Designing a minibinder for a Stappiaceae DUF3846 domain-containing protein

This site on the DUF3846 domain-containing protein from Stappiaceae mixes nonpolar side chains with exposed backbone groups and scattered charges. A binder must cover the greasy surface without burying polar atoms that lack a partner. All structures and outcomes here are computed, and none has been tested by experiment.

Target sequence: MTNTSAYVTAFFYDSFSGAIADISLNRETYLEEIKQRIRCSLFDIVRIDDHHDIFLDDNGLTDGLHTIVYLKGFPNPLAGNLVIVGRDENGEIAEPRMNVEEIAAMLTVNRPVMDPEMITLEDPDLIGFSLSGFTIRIEKCAPVIVVDGEF

Starting binder, 72 residues: NDSIEITVSLFTKIYIRQLIKYLRKYTSDEEVIEEIKNVTEEKLREALHKLLELGEDGEIDVRPNHITFFLN

Predicted complex (target, then binder):
Amino acid sequence: MTNTSAYVTAFFYDSFSGAIADISLNRETYLEEIKQRIRCSLFDIVRIDDHHDIFLDDNGLTDGLHTIVYLKGFPNPLAGNLVIVGRDENGEIAEPRMNVEEIAAMLTVNRPVMDPEMITLEDPDLIGFSLSGFTIRIEKCAPVIVVDGEF
Amino acid sequence: NDSIEITVSLFTKIYIRQLIKYLRKYTSDEEVIEEIKNVTEEKLREALHKLLELGEDGEIDVRPNHITFFLN
């Protein structure tokens, strides 16, 4: 069997759902497909190792920002949707050397959660509201593995 | 350090989005929402620095100075 398919396996992390899935990228158009997935005009690349890269939004500040991801051993947070691809010795896109379960094990999803406390105030003629406080916490978990499109 | 500041900035944006969405359940007055957002943001950043520097899965109770609004 030839190993030169028109498509390669990659992994897509959806920041809203905190889920990751296998995807297929066309070798000839994969950069365009990645831009569509992460919804950016410019992307940045973080190297996982010699054979795997993470593509993410260069801004990291878009409306799609819902969770923050930490890659094992990498000190900076990763923001927004992510696409993980394999790479050969020449720097060209290639089949990854890890499956989605192995990739997921390297990631920690941080989901900020705010629980506001609102108090209703009753004046004789008016109803008012006061934000008396809120709690913040960060829920941490591995990405949930799903089928592409079931985010 | 720089990693903490980046994280605080990103988390603050996410929390503020959540706050705005929550506030819109109570009012459509964008000026009231903006006022509450601005007062809350400084307190939120302080709390995030504390939470992240401790490196724990804790919760922090944040009390902004009284923010009250009335429906017509």

Swaps always refer to the binder, and residues numbered above 72 always belong to the target. Each mutant is made from the incumbent, the best design so far, and its swaps carry forward only if it takes over.

Per the model, T7M+I14T+Y26V+D61W probably impairs recognition of the target. In the binder's first helix, Ile14 lies against target Leu65, Ile68 and Pro112. Threonine adds hydrogen bonds to the target backbone but keeps only the Pro112 packing, while binder Val26 no longer reaches Met118. Lost nonpolar coverage may outweigh the new packing by binder Met7 and Trp61.

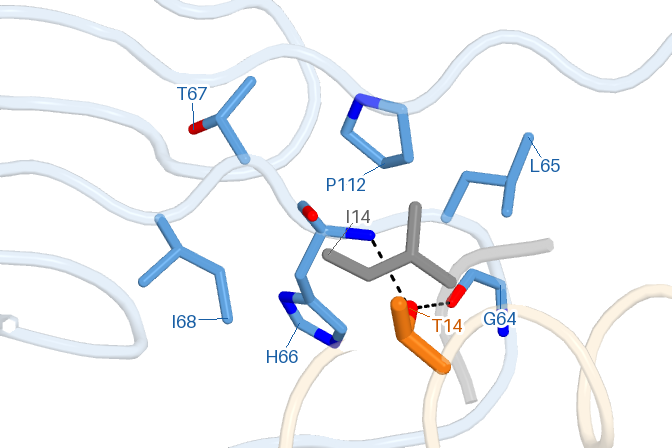
I14T near target Leu65, Ile68 and Pro112, with the old side chain gray, the new one orange and target residues blue. Only one of the repeated predictions is pictured each time, with dashes for its possible hydrogen bonds; the text counts only contacts that most of the models share.

I60V+F69W is expected to raise affinity, and this mutant becomes the incumbent. Binder Val60 keeps the backbone pairing with Ile136. In the binder's tail, Trp69 holds Phe129 as phenylalanine does and also reaches Met118. The larger ring is a plausible cause, though neither swap is tested alone.

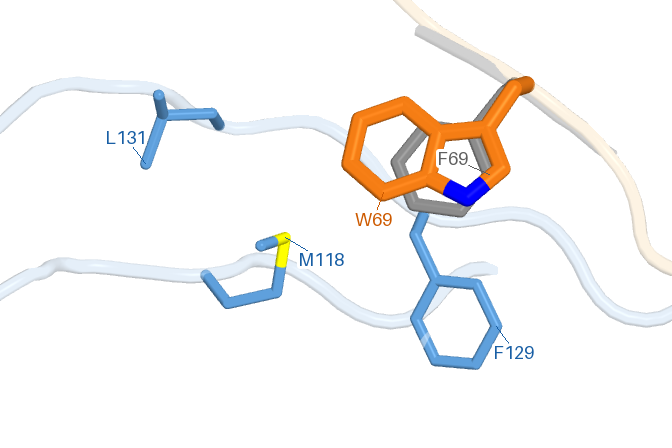
F69W beside target Met118, Phe129 and Leu131.

Relative to the incumbent, L71I+N72F does not alter the predicted association. Binder Ile71 preserves the backbone bond to Ile127, and the terminal phenylalanine settles against Asp125 and Leu126. Elsewhere, binder Arg63 loses its salt bridge to Glu117.

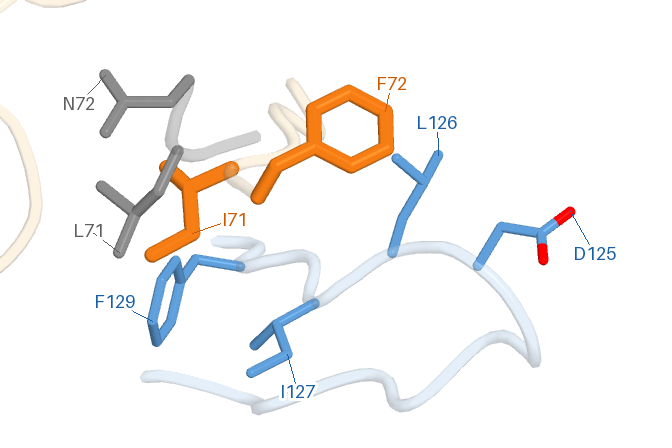
L71I+N72F with target Asp125, Leu126, Ile127 and Phe129.

The next mutant is F11Y+N72R, and modelled binding is unaffected. Binder Tyr11 stays among target Ile68, Pro112 and Ile138 and hydrogen-bonds to Asn110, so either ring appears to fit. The terminal arginine finds no lasting partner.

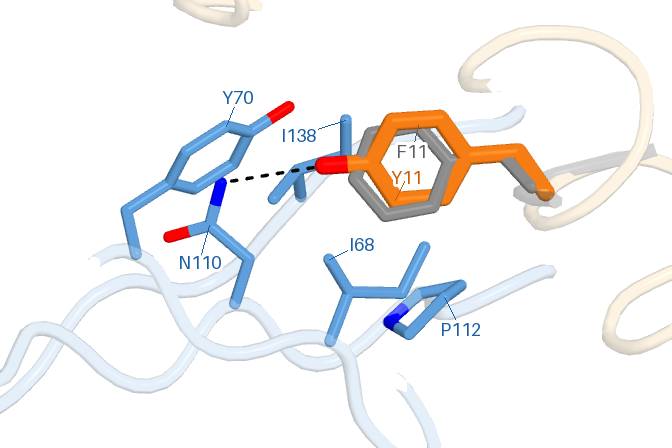
F11Y among target Ile68, Asn110, Pro112 and Ile138.

After D57G+P64L, predicted affinity is higher, and both swaps are kept. Binder position 57 makes no stable contact before or after. On the binder's strand, Pro64 only grazes Gly133, whereas leucine lies along Leu131 through Phe134 and pairs its backbone with Ser132. Proline lacks an amide hydrogen, so replacing it plausibly extends the strand pairing.

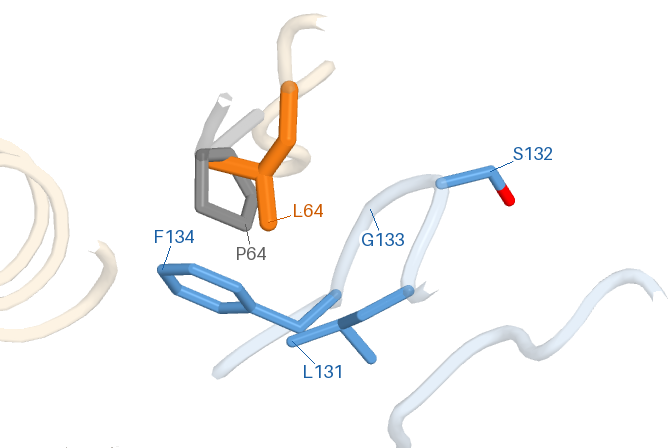
P64L beside target Leu131 through Phe134, with the old binder laid onto the new pose.

For predicted binding, Y26L+T40L+D61H+R63N is detrimental. Binder Asn63 gives up the Glu117 salt bridge, although binder His61 leaves Thr135 to hydrogen-bond with that glutamate. Binder Leu40 loses threonine's packing against Phe134, and Leu26 keeps tyrosine's partners with a smaller side chain. No single cause can be separated out.

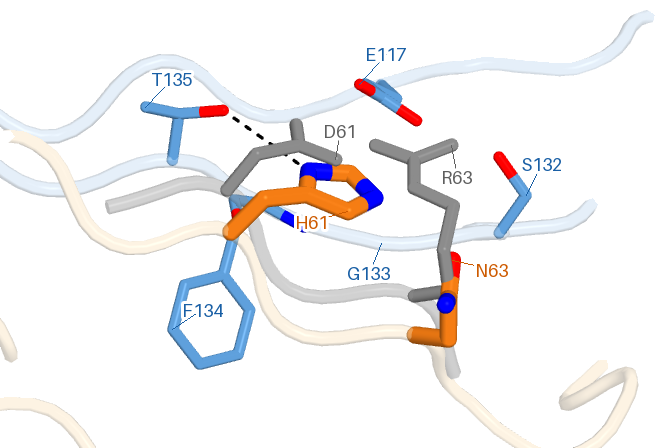
D61H+R63N near target Glu117 and Ser132 through Thr135.

Per the model, L19D+E59D probably impairs recognition severely. Binder Leu19 rests on Met114, but aspartate makes no lasting contact. Binder Asp59 leaves Thr135, and the whole binder shifts. A carboxylate facing a nonpolar patch is costly to strip of water, which may explain much of the loss.

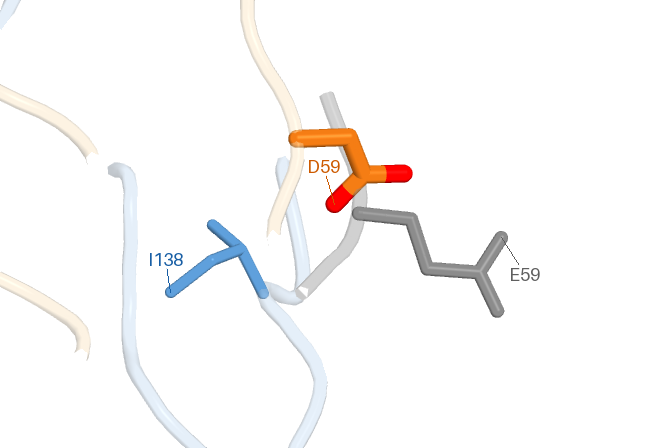
E59D near target Ile138, with the old binder laid onto the new pose.

R17Q+L64M is expected to leave affinity intact. Binder Gln17 bonds to the backbone of target Leu65 just as arginine does. Binder Met64 retains the Ser132 pairing and still covers Leu131 and Phe134, so both seem adequate substitutes.

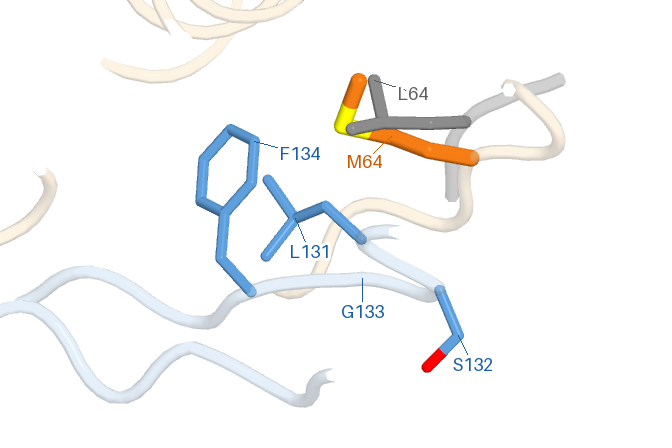
L64M beside target Leu131 through Phe134.

Relative to the incumbent, Y15R+Y26N+V62I+L64I greatly weakens the predicted association. Binder Tyr15 spans Pro112, Val113, Met114 and Ile136 and bonds to the Arg137 backbone, while arginine merely brushes Val113. Binder Asn26 abandons Met118 and Phe129, and the binder moves. Both isoleucines keep their strand pairing, which points toward the missing aromatic rings.

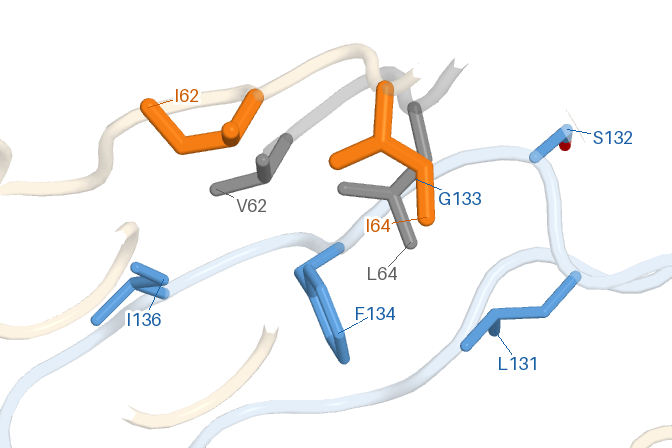
V62I+L64I with target Leu131, Ser132, Phe134 and Ile136, the old binder laid onto the new pose.

With Q18W+Y26I+L48F+E59D, modelled binding is sharply diminished. Binder Gln18 hydrogen-bonds to the backbone of Pro112 and Met114. Tryptophan replaces those bonds with packing, and nearby binder Ile14 loses Pro112. Binder Ile26 also loses Phe129. Unsatisfied backbone groups may contribute, and new packing by binder Phe48 and a salt bridge from binder Asp59 to Arg137 do not compensate.

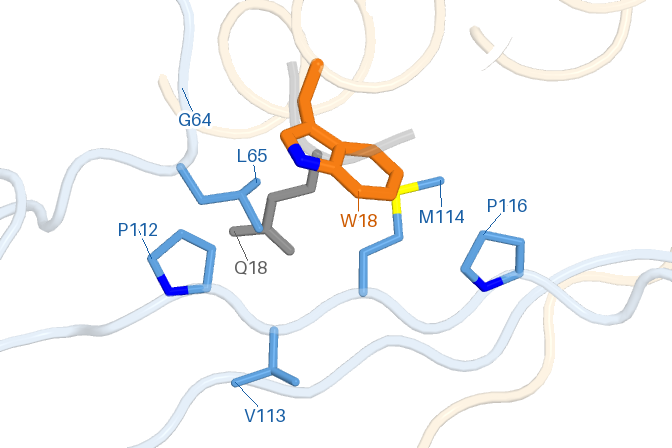
Q18W among target Leu65, Pro112, Met114 and Pro116.

After L10I+F11L+I14T+D61S, computed affinity is lower. The first helix covers less of the target: Ile10 loses target Ile68 and Ala79, binder Leu11 loses Asn110 and Ile138, and binder Thr14 retains only Pro112. Binder Ser61 preserves the Thr135 hydrogen bond, so the thinner helix packing is the likelier cause.

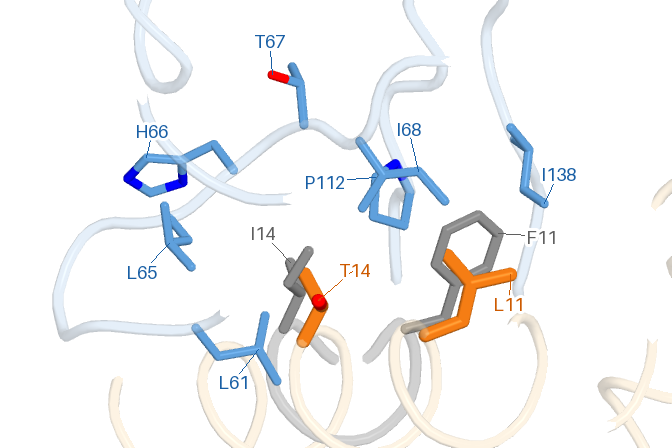
F11L+I14T near target Leu65, Ile68, Pro112 and Ile138.

For predicted binding, T27D+D61V is neutral. Binder loop position 27 loses its contact with Phe129, and strand position 61 loses its hydrogen bond to Thr135. Either these contacts matter little or new packing elsewhere offsets them.

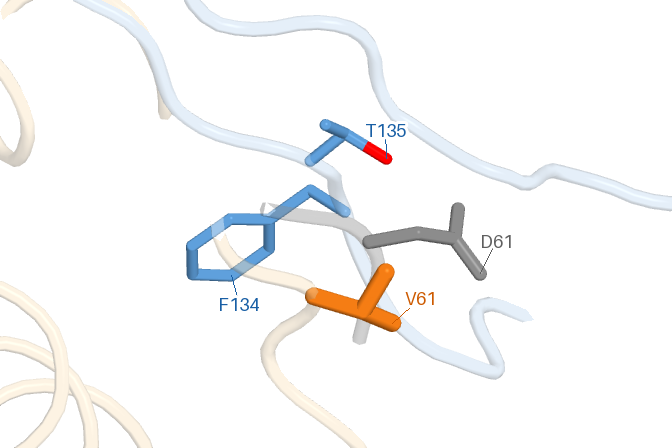
D61V beside target Phe134 and Thr135.

Per the model, Y15P+L44F probably damages recognition badly. In the binder's second helix, Phe44 keeps leucine's partners. Binder Pro15 still touches Pro112 and Met114 but loses Val113, Ile136 and the Arg137 backbone bond. Proline may also distort the first helix, where Leu10 and Ile14 shed contacts.

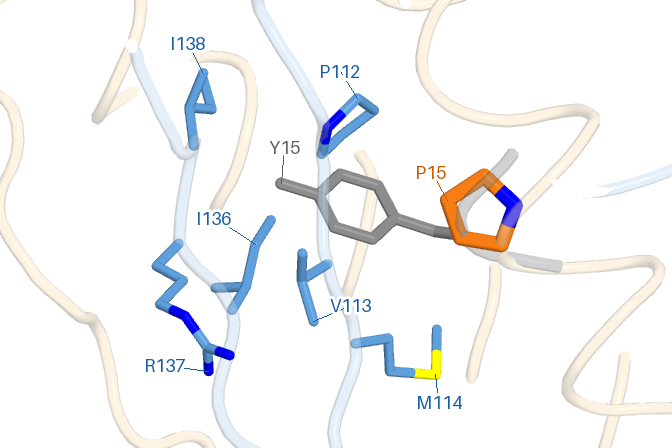
Y15P among target Pro112, Met114, Ile136 and Arg137.

S3P+I6E+K13H+Y22R is expected to raise affinity, making this mutant the incumbent. All four swaps lie in the first helix. Pro3, at its start where proline is easily accommodated, trades a hydrogen bond for packing against Pro75 and Asn76. Binder Glu6 bonds to Asn76, and His13 to the backbone of target Thr62. Binder Arg22 keeps tyrosine's contacts with Pro116 and Met118, adding an Asp115 salt bridge and a bond to the Pro116 backbone. The credit belongs to the group.

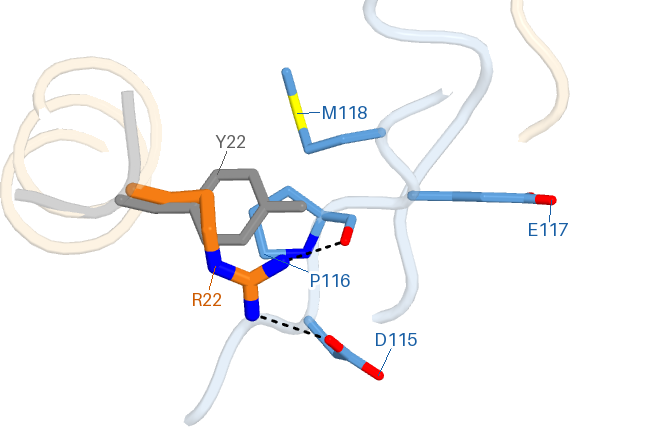
Y22R beside target Asp115, Pro116 and Met118.

Relative to the incumbent, Q18K+R63M weakens the predicted association. Binder Lys18 touches Met114 but makes neither of glutamine's backbone bonds, and binder Met63 cannot form the Glu117 salt bridge. As with tryptophan, the result suggests that position 18 suits a neutral amide able to both donate and accept hydrogen bonds.

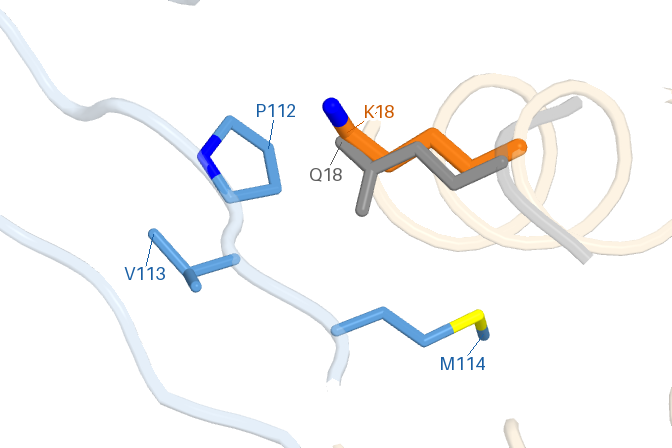
Q18K beside target Pro112, Val113 and Met114.

With R22Y+N72L, modelled binding is unaffected. Restoring binder Tyr22 removes the Asp115 salt bridge but keeps the packing, and binder Leu72 exchanges hydrogen bonds for contact with Leu126. That salt bridge therefore seems unlikely to explain the earlier gain by itself.

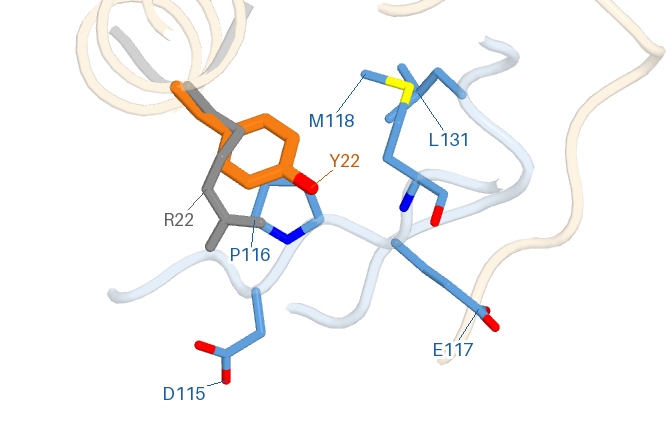
R22Y near target Asp115, Pro116 and Met118.

After R17Q+V62T+R63P+L71N, predicted affinity is about the same. Binder Gln17 loses target Asp63 but holds the backbone of target Leu65. Binder Thr62 stays paired with Phe134, and binder Asn71 pairs with Ile127. Binder Pro63 drops the Glu117 salt bridge, which cautions against blaming earlier losses on that bridge alone.

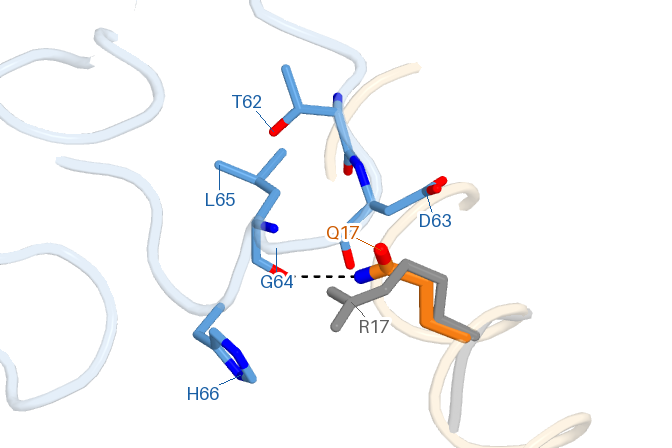
R17Q beside target Thr62 through His66.

The best design carries S3P+I6E+K13H+Y22R+D57G+I60V+P64L+F69W. It is predicted to bind far better than the start, with a confidently modelled interface.

Final sequence: NDPIEETVSLFTHIYIRQLIKRLRKYTSDEEVIEEIKNVTEEKLREALHKLLELGEGGEVDVRLNHITWFLN

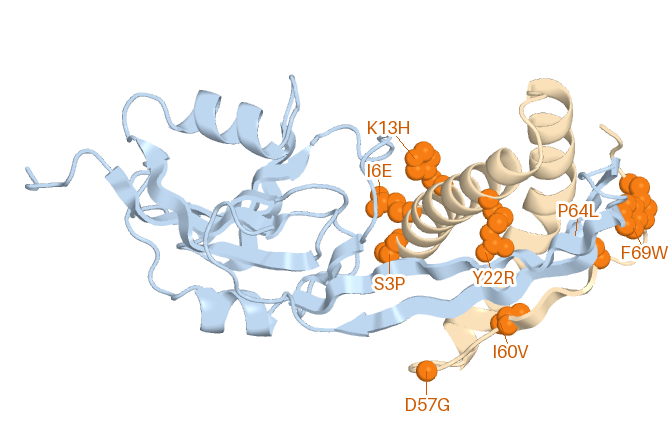
The final complex, with the target pale blue, the binder pale orange and side chains that differ from the start as orange spheres.

The predictions favor a first helix that lays Leu10, Phe11 or Tyr11, Ile14, Tyr15 and Leu19 across target Ile68, Pro77, Pro112 and Met114. They also favor binder Gln18 for the target's backbone and binder Tyr26 over Met118 and Phe129. The binder's strand should pair with Ile136, Phe134 and Ser132 through positions 60, 62 and 64, with leucine or methionine at 64, followed by tryptophan at 69 near Phe129. Binder positions 17, 22, 71 and 72 look more forgiving, and the salt bridges to Asp115 and Glu117 appear dispensable. The changes to avoid are charge at binder positions 15 or 19, proline at 15, threonine at 14, a smaller side chain at 26 and loss of the amide at 18. Each of these preferences is inferred from swaps made in combination.